Designing a minibinder for a DUF2716 protein

How do you grip a surface that puts charged side chains among flat aromatic rings? This site on a DUF2716 domain-containing protein from Actinomycetes offers aspartates, an arginine, tryptophans and tyrosines, many of them on loops. Charges need partners when water is displaced, while rings need close-fitting cover.

The target sequence is: MSVETLGYSEHRQVWHRFYADFAFRPSTDRFQWPGISEPSGSVTWSLTALDDDPEYRLDRLVSVVRRGLTACADELYALDWHHDAYRFPTAAKDWPLSPFPDGDYYIYLTPDFRLGTFGHPWEYTLCVFGEALVTAISAELTEVLGEPLRRSA

The starting binder, 90 residues long, is: MLRRLIALLEEVRPEPDSALAHVKEFFTGVTEEYLALEEAGPPSPEARKEFANQLKRLQRYLKKYAGPENAAVVDEIEAVVEALVAELRQ

A model of the two together, with the target as the first chain:
């Protein structure tokens, strides 16, 4: 299996499910953030630390998140709001998108929608959900990004 | 330069409810909030740094979403942002 761009029908189905399962409400209004129902047990970090030492911290962030996701899943969706979406094996050498948002909501998500990352472009945050992933990467994420902004019960 | 940036952002013509429309709306608000801080007194070094970082994000997001229809206004925004960031980082 290689990195595959989702066709029109699958792209619509995956996004409709994401909107429904996460109650996704994209908004630039800070009083509406994060714009999802953050899953129980999720942890969210601010990404502002990336502004201070971007070459080092960005590489560290990408490495930590990819290692954690690879340990927890064999296959992922990569969702880019308003753009293409992808399905890919975690064994792929080059992953689509990135864990941090780059002007859009960027999401890595297991096919069962229970584990992944949600990058928020306006709040500039990364929400990590799924108990195995949170456990696997929280300590290293805190080293890279600082203390979590919030945790969902 | 803050008021000029706000005016230039107002000139951006996005499709309704598009990602570019959200960029325009968000960064107009960010700039207005910073202008209010300046009017209330000198912003802290931390506030200046945060605003400079937001302006760099604005540049990156506009480059991603602005099509040829907005190219001229985006070029003007980039010039104003570059000048503002240089001033903020003094």
């Amino acid at each position: 299996m290689s990195v595959e761009t989702l066709g029109y029908s699958e792209h619509r189905q995956v996004w409709h499910r994401f909107y429904a399962d996460f109650a996704f409400r994209p908004s630039t209004d800070r009083f509406q953030w994060p714009g999802i129902s953050e899953p129980s047990g999720s942890v969210t970090w601010s990404l502002t630390a990336l502004d201070d030492d971007p070459e080092y911290r960005l590489d560290r962030l990408v490495s930590v998140v990819r290692r954690g996701l690879t340990a927890c899943a064999d296959e992922l969706y990569a969702l880019d709001w308003h753009h293409d979406a992808y399905r890919f094996p975690t064994a792929a050498k080059d992953w689509p998108l990135s864990p941090f948002p780059d002007g859009d909501y960027y999401i890595y998500l297991t096919p069962d929608f229970r584990l992944g990352t949600f990058g928020h472009p306006w709040e500039y945050t990364l929400c990590v959900f799924g108990e195995a992933l949170v456990t696997a990467i929280s300590a290293e994420l805190t080293e890279v990004l600082g203390e979590p902004l919030r945790r969902s019960a | 330069m803050l008021r000029r940036l706000i005016a230039l952002l107002e000139e951006v013509r996005p499709e309704p409810d598009s990602a570019l429309a959200h960029v325009k709306e968000f960064f107009t608000g960010v700039t207005e909030e910073y202008l209010a801080l300046e009017e209330a007194g000198p912003p802290s070094p931390e506030a200046r740094k945060e605003f400079a970082n937001q302006l760099k994000r604005l540049q990156r997001y506009l480059k991603k979403y602005a099509g040829p229809e907005n190219a001229a206004v985006v070029d003007e925004i980039e010039a104003v942002v570059e000048a503002l960031v240089a001033e903020l980082r003094q």

Every structure and binding outcome here is computed, with nothing measured. The binder faces the site with its second and third helices, and each design makes substitutions in the best design so far.

Does F26L with Y65V make a better, worse or equivalent binder? A worse one, by prediction. On helix 2, L26 still meets the target's T28, W33 and W122. On helix 3, V65 keeps only target G103, giving up the tyrosine's contact with H83 and hydrogen bonds to G103 and D104. That loss may explain the result, though the two substitutions aren't separated.

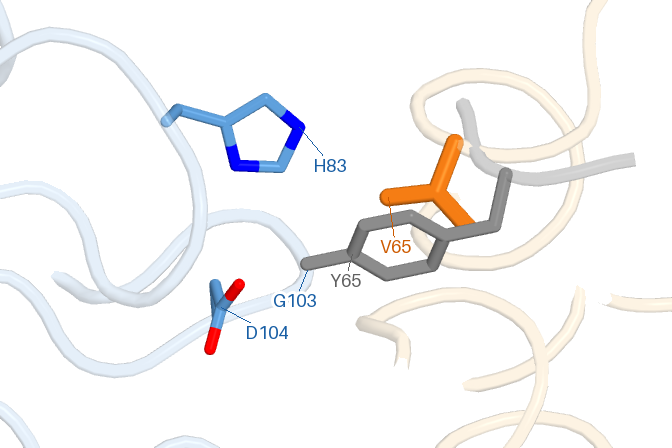
Y65V beside target H83, G103 and D104, with the old side chain gray, the new one orange and target residues blue. Dashes in these pictures mark polar contacts in a single prediction; a bond that most other predictions lack is treated as absent in the text.

Does F27Y with E50D enhance binding? Yes, predicted binding improves, and both substitutions carry forward. The contacts don't say why: binder residue 27 only grazes the target's W122 either way, residue 50 has no steady partner, and some contacts elsewhere disappear.

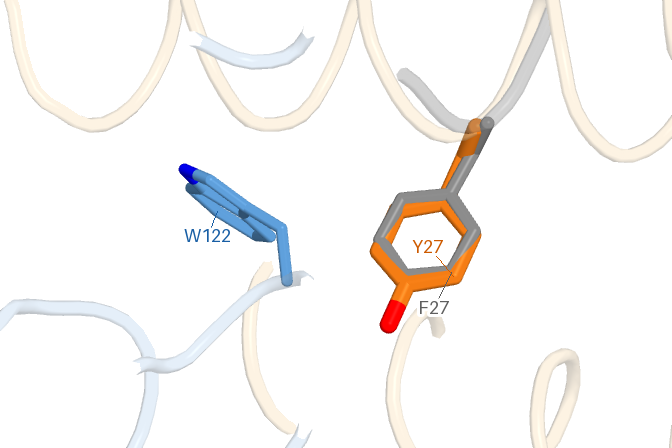
F27Y near target W122.

Does R60L with K64F damage binding? It does, and severely in the model, which finds no reliable placement for the binder. Both original helix 3 residues form salt bridges with the target's D102, and K64 also hydrogen-bonds to Y106. Greasy replacements plausibly leave that aspartate without a partner.

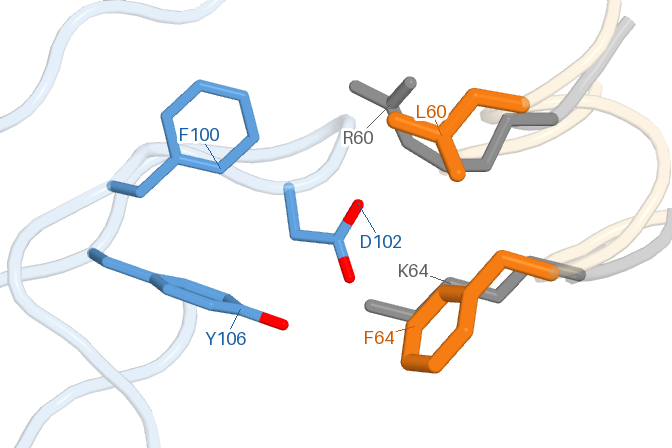
R60L and K64F with target F100, D102 and Y106.

How does S18L with R57H fare? Far worse, the prediction says. Binder loop residue 18 just brushes the target's H82 before and after. On helix 3, R57 pairs with target D51 and rests against Y124, whereas H57 meets G103, P121 and W122. Histidine is shorter and mostly neutral, so the missing salt bridge is a likely cause.

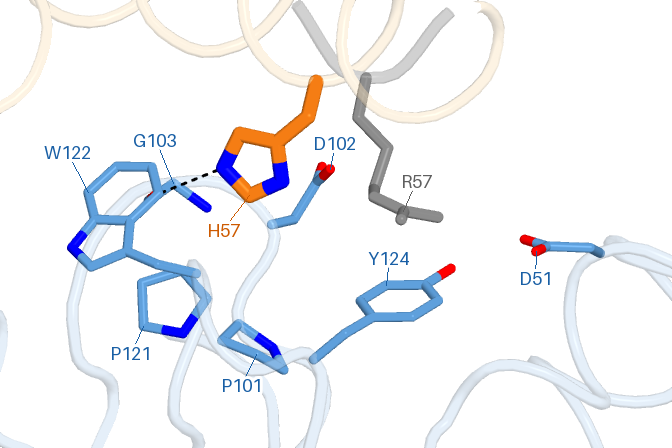
R57H with target residues including D51, G103, P121, W122 and Y124.

What does F26H do to the interaction? It is predicted to loosen it greatly. Histidine touches the same target residues as phenylalanine, T28, W33 and W122, so chemistry is the probable difference: a polar ring is costlier to bury against tryptophans.

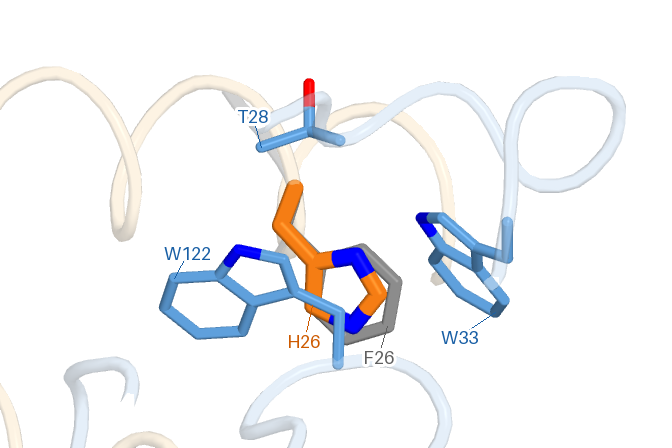
F26H against target T28, W33 and W122.

Is E33W better, worse or equivalent? Much worse, as modelled. The binder's E33, on helix 2, forms a salt bridge with the target's R30, while tryptophan finds no lasting contact. The charge pair appears to be worth more than added bulk.

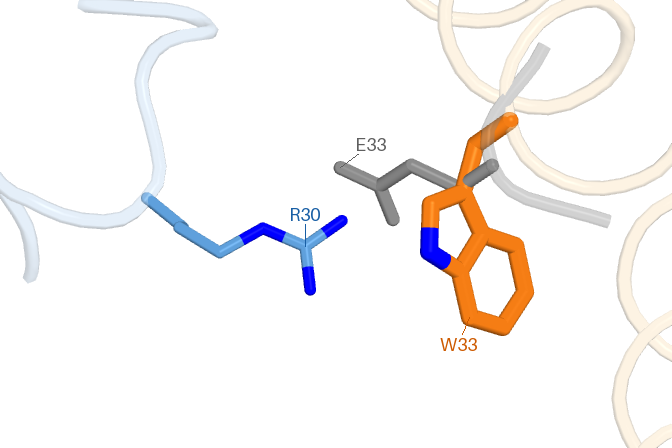
E33W near target R30.

Does K64Y with Y65K strengthen binding? No, predicted binding falls. Y64 lies against the target's D102 but lacks lysine's salt bridge there and its hydrogen bond to Y106. K65 gains a salt bridge to target D80 and loses H83. Moving the charge along by one residue apparently doesn't compensate.

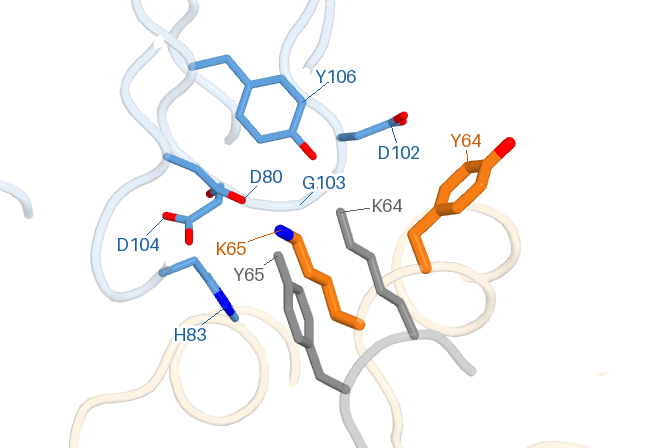
K64Y and Y65K with target D80, H83, D102, G103, D104 and Y106.

Does A19G harm binding? It doesn't; predicted binding holds about steady, and the alanine stays. Either residue sits at the fringe of the target's H82 and D104, suggesting that this methyl group on helix 2 contributes little.

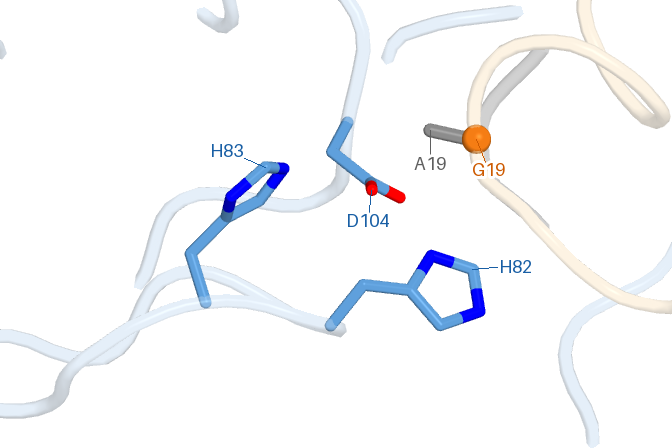
A19G near target H82, H83 and D104.

How does A19Y with E33W compare? It is predicted to fare worse. Y19 settles against the target's D104, but W33 only skims R30, and the binder's K64 loses its hydrogen bond to target Y106. The drop is milder than with E33W alone, so tyrosine may offset some of the cost.

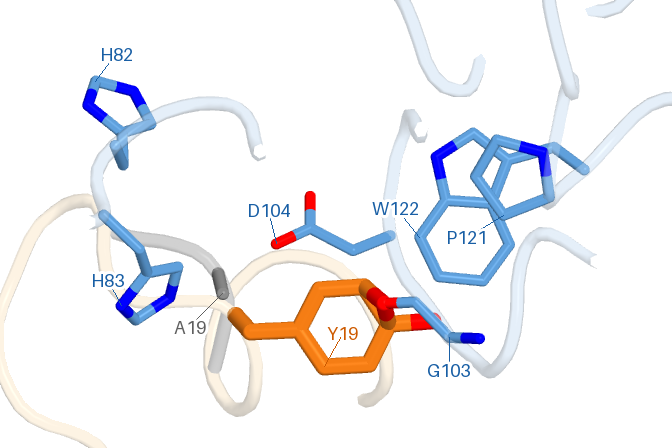
A19Y with target residues including H82, H83 and D104.

What does R57K do to the interaction? It tightens it greatly in the prediction, and this becomes the best design so far. Lysine keeps both the salt bridge to target D51 and the contact with Y124. Its more compact charged group may fit better, but the contacts don't explain the gain.

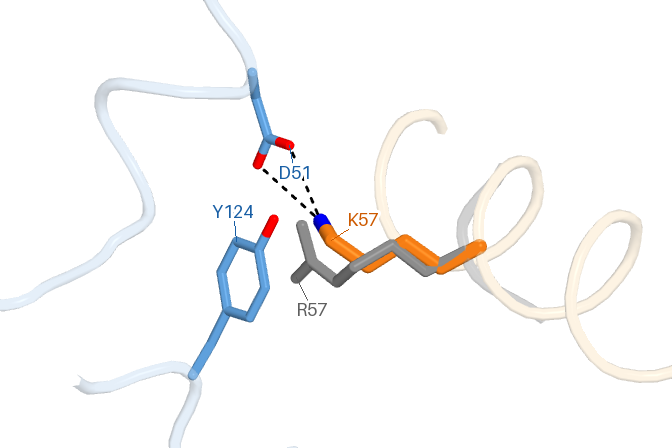
R57K with target D51 and Y124.

Is D17G with E25S better, worse or equivalent? Far worse by computation, with no dependable bound arrangement. The binder's D17 had hydrogen-bonded through its backbone to target H82, and E25, on helix 2, to T28. Glycine might loosen the loop, or serine might fall short of T28.

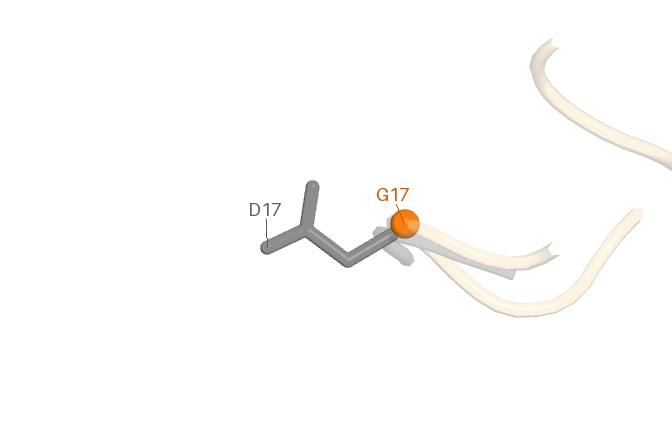
D17G, with no target residue close enough to be drawn.

Does N53G with K57R improve binding? No, it sharply reduces predicted binding. On helix 3, glycine loses most of asparagine's contact with the target's D51, while R57 keeps lysine's partners. Restoring arginine undoes a large gain, which could account for the drop without any help from N53G.

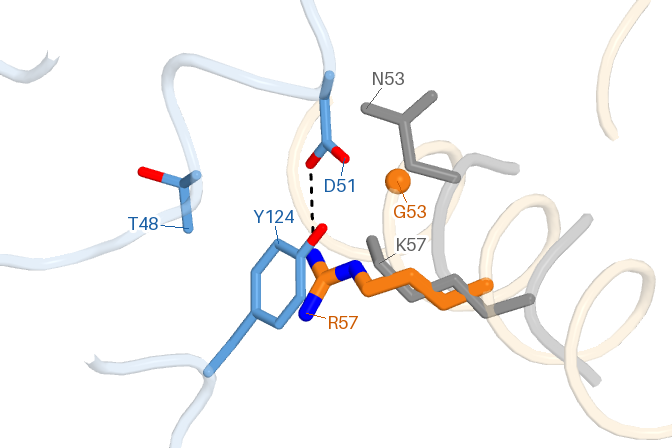
N53G and K57R with target T48, D51 and Y124.

Does H22W with K57R damage binding? It doesn't; predicted binding improves, and both carry forward. Here the binder's H22 contacts only target W81, whereas W22 reaches from helix 2 across P26, S27, T28, W81, H82 and W122. R57 again meets D51 and Y124. Since arginine did worse than lysine in a direct comparison, the credit most likely belongs to tryptophan's broad ring.

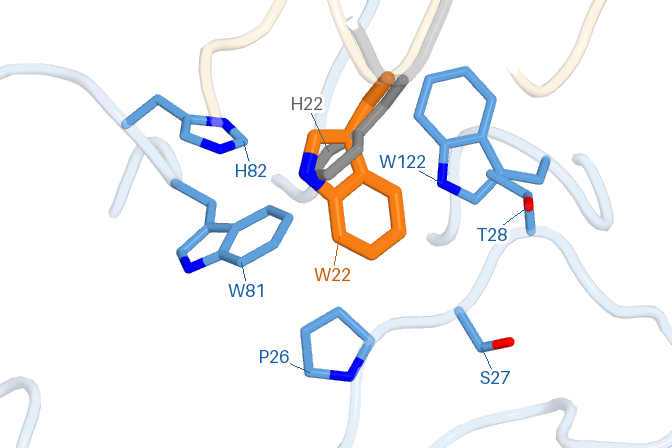
H22W among target P26, S27, T28, W81, H82 and W122.

How does R57V with Y61W fare? Far worse in the model, and no convincing complex emerges. Valine cannot form the salt bridge to target D51, and tryptophan may crowd D102 and G103, where the binder's Y61 rests. Either could be responsible.

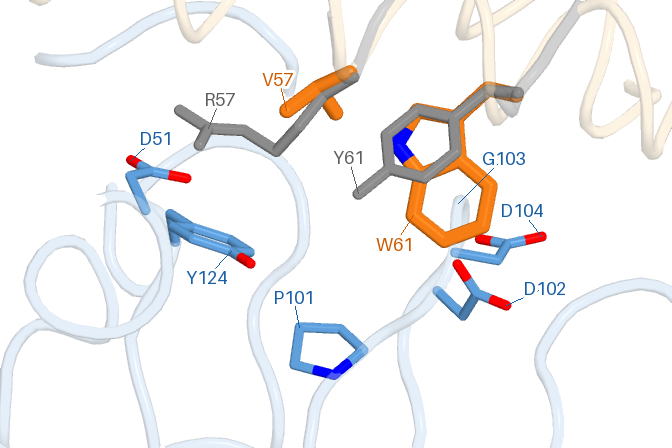
R57V and Y61W laid onto the earlier design's pose, with target residues including D51, D102, G103 and Y124.

What does R57N with K64E do to the interaction? It loosens it drastically, by prediction, leaving the binder's position uncertain. Asparagine removes the charge facing the target's D51, and glutamate puts a negative charge where lysine paired with D102, probably turning attraction into repulsion.

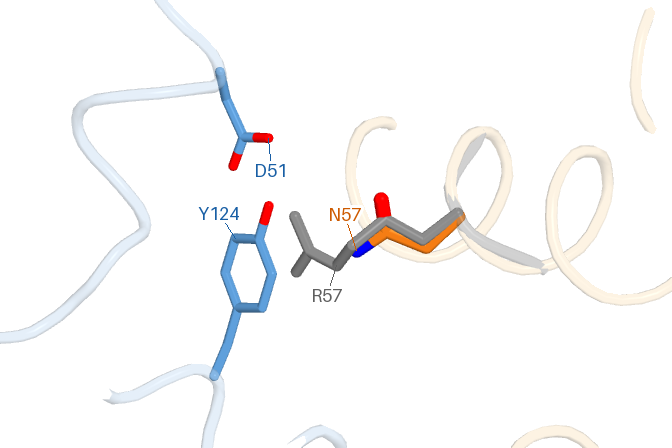
R57N laid onto the earlier design's pose, with target D51 and Y124.

The best design overall carries H22W, F27Y and E50D, with arginine back at 57. It has a confidently modelled interface and is predicted to bind far better than the start.

Its sequence is: MLRRLIALLEEVRPEPDSALAWVKEFYTGVTEEYLALEEAGPPSPEARKDFANQLKRLQRYLKKYAGPENAAVVDEIEAVVEALVAELRQ

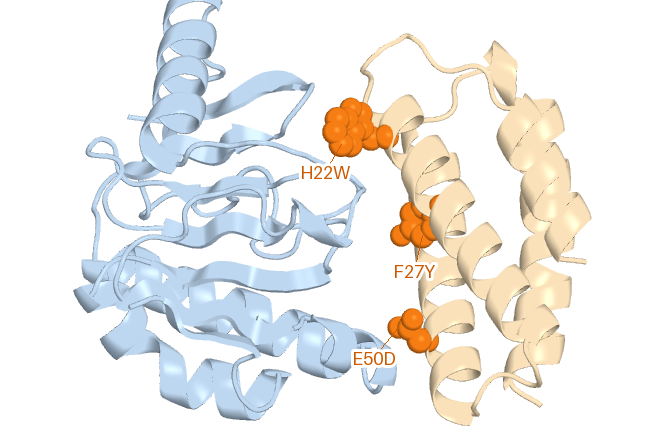
The whole final complex, with the target pale blue, the binder pale orange and side chains that differ from the start as orange spheres.

On the binder's helix 2, the predictions favor large hydrophobic rings: tryptophan at 22, over the target's W81 and its neighbors, and phenylalanine at 26, against W33 and W122. They also favor glutamate at 33, opposite target R30. Binder D17 and E25 seem worth keeping, though they were only changed together.

On helix 3, they favor positive charges facing the target's aspartates: R60 and K64 at D102, and lysine or arginine at 57 for D51. Lysine did better head to head but was never combined with W22. The binder's Y61 and Y65 cover the target loop around G103, and its K49, never varied, pairs with D52. The changes to avoid, on these predictions, are a polar ring at 26, shrinking Y65, and removing or reversing the charges at 33, 57, 60 and 64, although the evidence against the helix 3 changes comes from paired substitutions.